# Reading a nanobody interface against a DUF2511 protein

The target, a DUF2511 domain-containing protein from Pseudomonadota: MSTKRFCISFLVCLLSACGAAGTEVSSDQFGKRWPFTVQKGIVDCKPPQSAIFITNGKSYQLNGSAMSAGYPPIDPIWRDNPEIPGTKISLGEMIRLAREHCRK

The starting binder, a 114-residue nanobody: QVQLVETGGGLVQPGGSLRLSCTASGFTFDFNQGTWYRQAPGKQRELVAVILFSSSSTNYTDSVRGRFTISRDNTKNMVYLQMNSLKPEDTAVYYCNVGDPKSWGQGTQVTVSS

Residues are numbered sequentially along each chain, not by an antibody scheme. All structures and outcomes here are computed, not measured.

The site is mostly loops, bordered by short helices. The binder's CDR1 reaches target Trp78, Lys88, Leu91, Ile95 and Arg99, while CDR2 meets target Gln61, Pro73 and Asp75. Each mutant is made from the best design so far and compared with it.

## CDR1 and its neighbours

Q: Binder Asp30 touches target Ile95 and forms a salt bridge with Arg99. Binder Gln33 rests on target Trp78 and Lys88, hydrogen-bonding to the latter's backbone, while binder Asn97 has no steady contact. Are D30Q, Q33L and N97F likely to hurt the interaction?

A: Yes, the prediction is far worse, and no reliable pose emerges. Losing a charge and a hydrogen-bonding side chain could explain it, but no single mutation can be blamed.

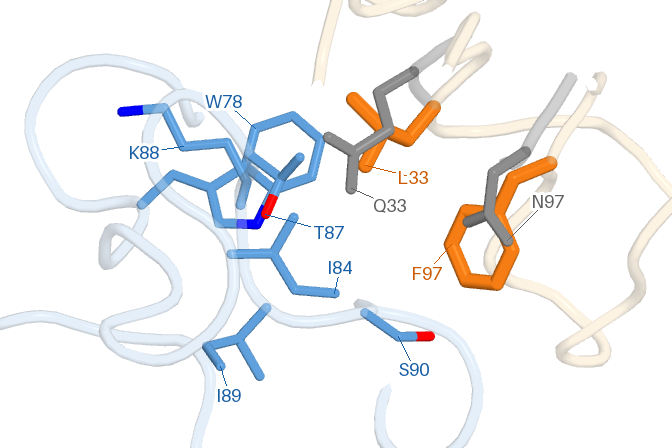
Q33L and N97F near target Trp78 and Lys88, with old side chains gray, new ones orange and target residues blue. Only one of the repeated predictions is pictured each time, with dashes for its possible hydrogen bonds; some don't hold up in repeat predictions, and the text doesn't count them.

Q: Binder Phe27 has no steady contact, Asn32 lies against target Trp78 and Leu91, and binder Ser55 hydrogen-bonds to target Asp75. After F27Q, N32V and S55R, does predicted binding go down?

A: Yes, it goes down. Binder Val32 keeps both neighbours, and Arg55 touches target Pro73 and forms a salt bridge with Asp75. Binder Ser54 loses its packing on target Gln61 and Pro73. Even with a new charge pair, the combination loses.

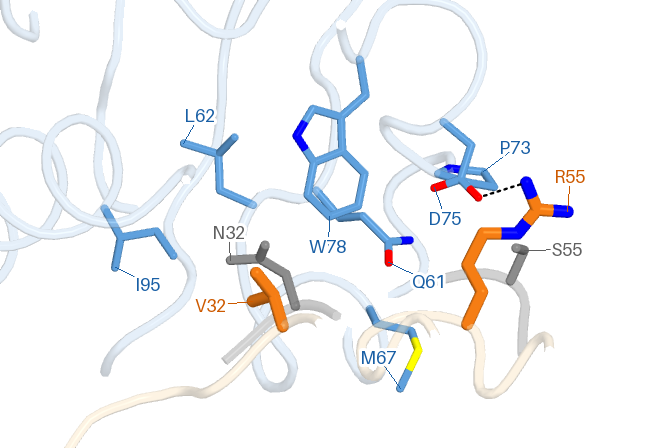
N32V and S55R with target Pro73, Asp75 and Trp78.

Q: Would F27Y alone, at that binder position without a steady contact, make the design worse or better?

A: Neither, by the prediction. Tyr27 also finds no lasting partner. Binder Ser54 loses the same packing as before, so that loss seems to cost little.

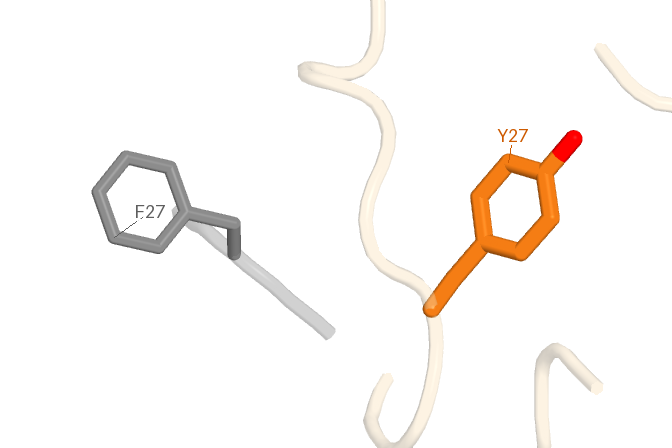
F27Y, with the old binder laid onto the new pose and no target residue close enough to draw.

Q: Binder Phe29 only grazes target Asn63 and Gly64. Is F29D likely to hurt the interaction?

A: No, it should help, and it is carried forward. Asp29 hydrogen-bonds to target Asn63 and to both the side chain and backbone of Ser65, and its own backbone bonds to that of Gly64. Target Gly64 and Ser65 lie in a helix, and a small carboxylate probably suits their hydrogen-bond donors better than a greasy ring does.

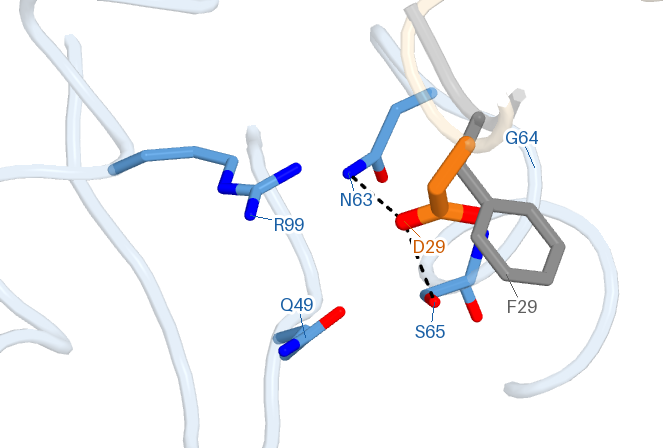
F29D beside target Asn63, Gly64 and Ser65.

Q: Binder Asn32 sits against target Trp78 and Leu91. After N32T, does predicted binding go down?

A: No, it goes up, and the mutation stays. Thr32 has the same neighbours, and binder Asp29 gains a salt bridge with target Arg99. Threonine's methyl group may suit this hydrophobic patch better than an amide. Similarly shaped valine appeared only alongside other mutations, so that loss is no fair comparison.

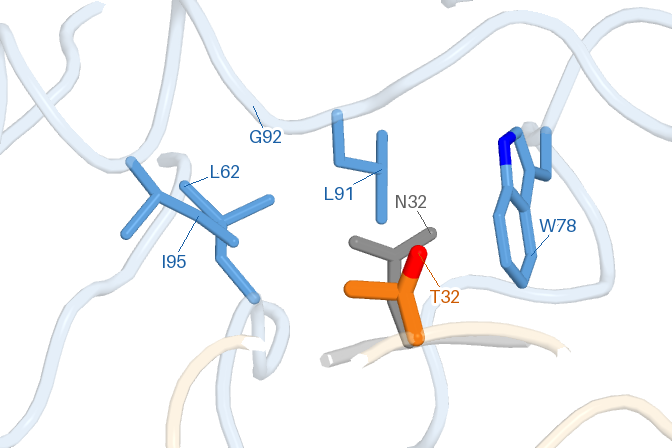
N32T with target Trp78, Leu91 and Ile95.

## Across the CDR loops

Q: Binder Phe31, Gly34 and Asp100 make no steady contact with the target. Would F31I, G34M and D100L make the design worse or better?

A: Better, in the prediction, and all three are kept. Ile31 and Met34 still lack steady contacts, and Leu100 just brushes target Ser90. The contacts don't explain the gain, and no mutation can be singled out.

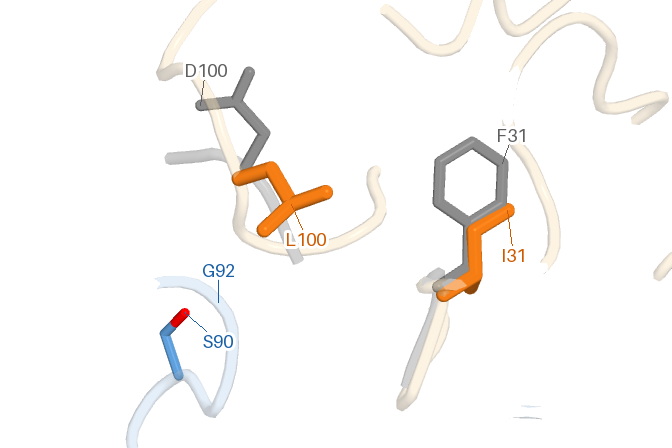
D100L and F31I with target Ser90 and Gly92.

Q: Binder Ser54 touches target Pro73 and hydrogen-bonds to Asp75 and, through its backbone, to Gln61. Binder Gly99 and Lys102 have no steady partners. Are S54D, G99P and K102R likely to hurt?

A: Yes, predicted binding is far worse, with no dependable pose. Asp54 would put a negative charge beside target Asp75, and proline could distort CDR3. Either might be responsible.

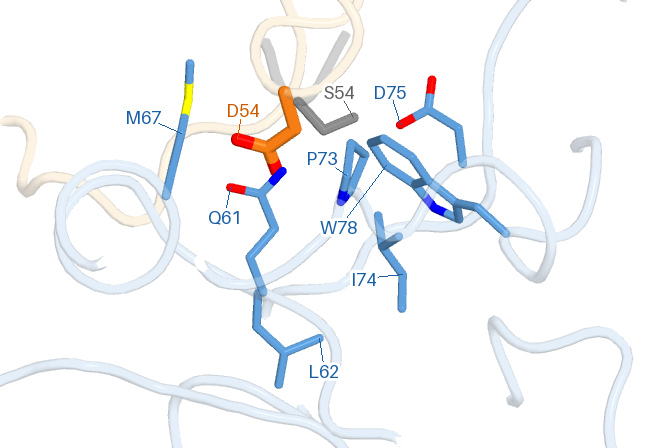
S54D near target Gln61, Pro73 and Asp75, with the mutant laid onto the earlier design's pose.

Q: Binder Asp30 now hydrogen-bonds to target Asn63, besides meeting Ile95 and Arg99. Binder Leu52 rests on target Trp78 and Lys88, and binder Leu100 brushes target Ser90. After D30Y, L52I and L100I, does predicted binding go down?

A: Yes, steeply. Tyr30 lies against target Ile95 and Arg96, without the salt bridge or hydrogen bond. Binder Ile52 keeps only target Trp78, and Ile100 has no steady contact. Binder Asp29 also loses its bonds to the backbone of target Gly64 and Ser65, so a disrupted polar network is a plausible cause.

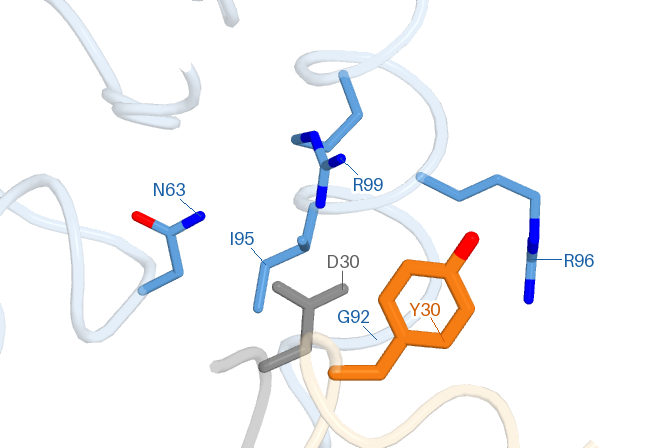
D30Y with target Asn63, Ile95, Arg96 and Arg99.

Q: Binder Ser55 hydrogen-bonds to target Asp75, while binder Gly99 and Pro101 have no steady contact at this stage. Would S55T, G99N and P101S make the design worse or better?

A: Better, by the prediction, and all three are carried forward. Thr55 keeps the hydrogen bond and now presses against target Pro73 and Asp75, while binder Ser54 leaves Pro73. Binder Asn99 grazes target Ser90, and Ser101 has no steady partner. Binder Asp30 also settles against target Arg99, and binder Leu100 against target Thr87. Adding a methyl while retaining the hydroxyl may help, though the CDR3 changes could matter as much.

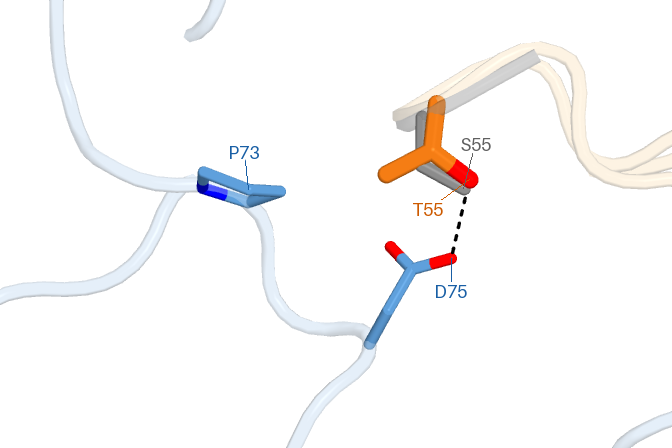
S55T with target Pro73 and Asp75.

## Around target Asn63, Ser65 and Arg99

Q: Binder Asp29 bonds to target Asn63, Gly64, Ser65 and Arg99. Binder Thr32 rests on target Trp78 and Leu91, and binder Phe53 skims target Met67. Are D29Y, T32N and F53S likely to hurt?

A: Yes, the predicted loss is large. Tyr29 retains only the backbone bond to target Gly64. Binder Asn32 hardly reaches target Trp78, and Ser53 still skims Met67. Binder Asp30 and Val50 lose their packing on target Arg99 and Thr87, respectively. Undoing two earlier gains probably accounts for much of this.

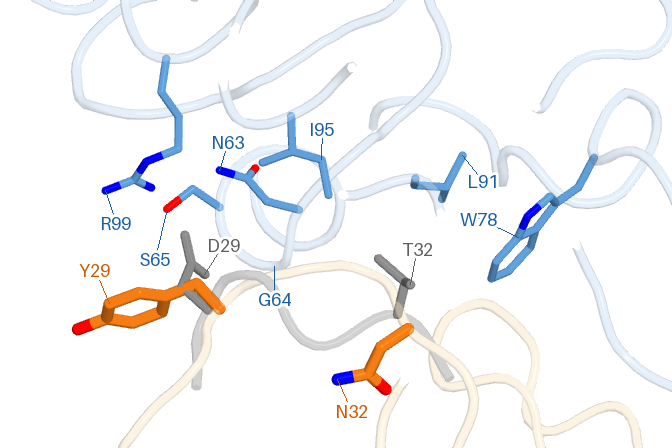
D29Y and T32N with target Asn63, Gly64, Ser65 and Trp78.

Q: Binder Phe27 now leans on target Arg99, binder Asp29 holds its polar network, and binder Asn99 grazes target Ser90. After F27L, D29W and N99I, does predicted binding go down?

A: Yes, by a wide margin. Leu27 has no steady contact, while Ile99 meets target Thr87. Trp29 covers target Gly64 and Ser65 and keeps the backbone bond to Gly64, but loses aspartate's side-chain bonds, which may be the main cost.

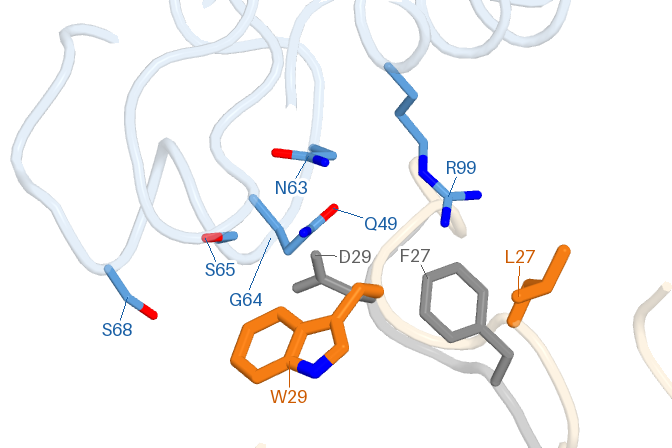
D29W and F27L with target Gly64, Ser65 and Arg99.

Q: With binder Phe27 leaning on target Arg99, would F27W alone make the design worse or better?

A: Neither: predicted binding stays about level, so Phe27 remains. Trp27 touches target Gln49 as well as Arg99, but the extra surface appears to buy nothing.

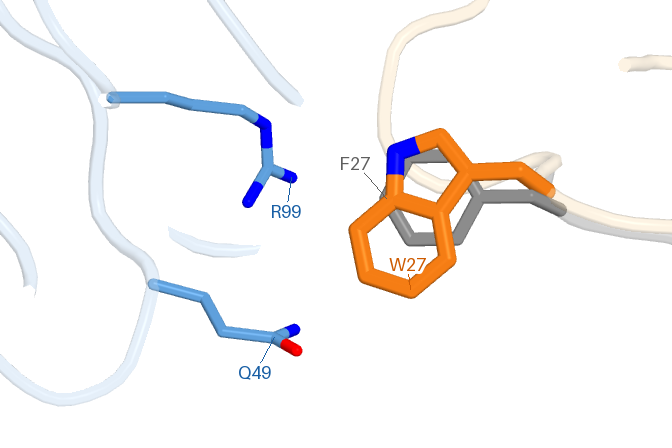
F27W with target Gln49 and Arg99.

Q: Binder Asp29 has side-chain bonds to target Asn63, Ser65 and Arg99. Is D29F alone likely to hurt?

A: Yes, it likely does. Phe29 keeps the backbone bond to target Gly64 and, along with binder Phe27, touches target Gln49. Aspartate's side-chain bonds vanish, and binder Asp30 loses its packing on target Arg99. This single reversal supports the idea that the carboxylate is worth more here than bulk.

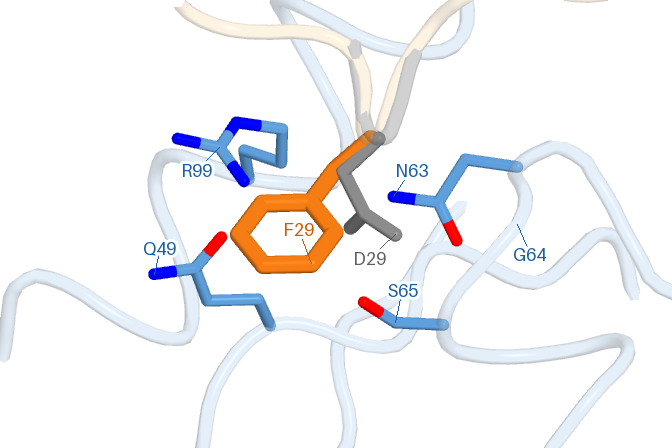
D29F with target Gln49, Asn63, Ser65 and Arg99.

Q: Besides Asp29's network, binder Thr32 meets target Trp78 and Leu91, and binder Leu100 meets target Thr87. After D29F, T32N and L100D, does predicted binding go down?

A: Yes, sharply. Phe29 behaves as before, and binder Asp30 again loses its packing on target Arg99. Binder Asn32 keeps both neighbours and hydrogen-bonds to the backbone of target Leu62, while binder Asp100 trades Thr87 for a hydrogen bond to target Asn81. The drop exceeds that of D29F alone, suggesting that one or both added reversals cost something despite their new bonds.

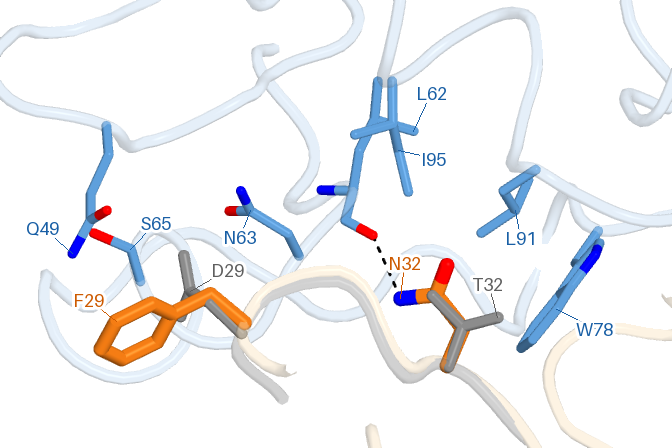
D29F and T32N with target Gln49, Leu62, Trp78 and Leu91.

## CDR2 and its neighbours

Q: Binder Ser54 hydrogen-bonds to target Asp75. Would S54K make the design worse or better?

A: Far worse, by the prediction. Lys54 makes no salt bridge with Asp75, lying instead along target Gln61, Asn63 and Met67. It is probably too long to take the place of serine's hydroxyl, whatever its charge.

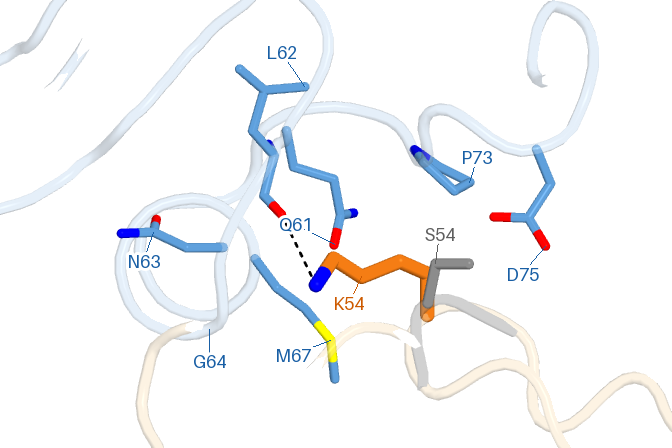
S54K with target Gln61, Asn63, Met67 and Asp75.

Q: Binder Asp29 and Asp30 both bond to target Asn63 and Arg99, and binder Leu52 rests on target Trp78 and Lys88. Are D29Y, D30Q and L52D likely to hurt?

A: Yes, the prediction is far worse and yields no trustworthy pose. The mutant removes both charges facing target Arg99 and puts one against a largely hydrophobic surface. Any of these could contribute.

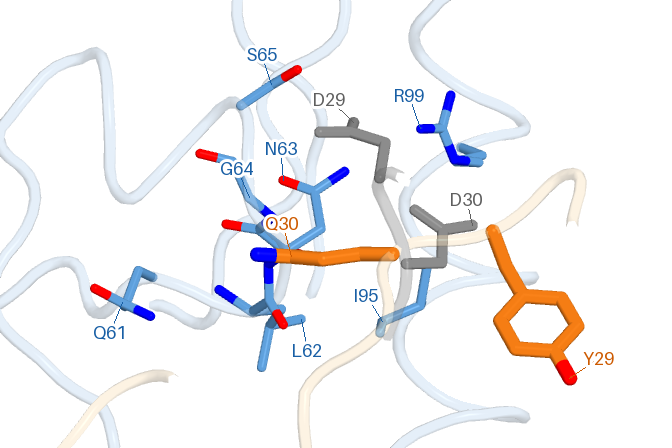
D29Y and D30Q near target Asn63, Ser65 and Arg99, with the mutant laid onto the earlier design's pose.

## What this target wants

The best design overall carries F29D, F31I, N32T, G34M, S55T, G99N, D100L and P101S. It is predicted to bind far better than the start, with a confidently modelled interface.

Its sequence: QVQLVETGGGLVQPGGSLRLSCTASGFTDDITQMTWYRQAPGKQRELVAVILFSTSSTNYTDSVRGRFTISRDNTKNMVYLQMNSLKPEDTAVYYCNVNLSKSWGQGTQVTVSS

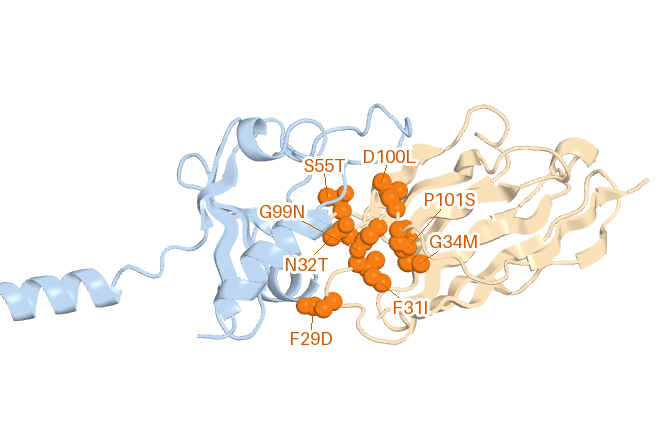
The final complex, with the target pale blue, the binder pale orange and side chains that differ from the start as orange spheres.

The predictions favor aspartates at binder positions 29 and 30, facing target Asn63 and Arg99, with Asp29 also engaging Gly64 and Ser65. The evidence is firmest for position 29, since Asp30 never changes alone.

They also favor threonine at binder position 32 against target Trp78 and Leu91, and small hydroxyl side chains at 54 and 55 beside target Asp75. Binder Gln33 and Leu52 against target Lys88, and binder Leu100 against target Thr87, look worth keeping, though none is tested alone. Binder position 27 tolerates different aromatics.

The changes to avoid, by these predictions, are aromatic rings at binder position 29, lysine at 54, and combinations that strip the acidic pair facing target Arg99.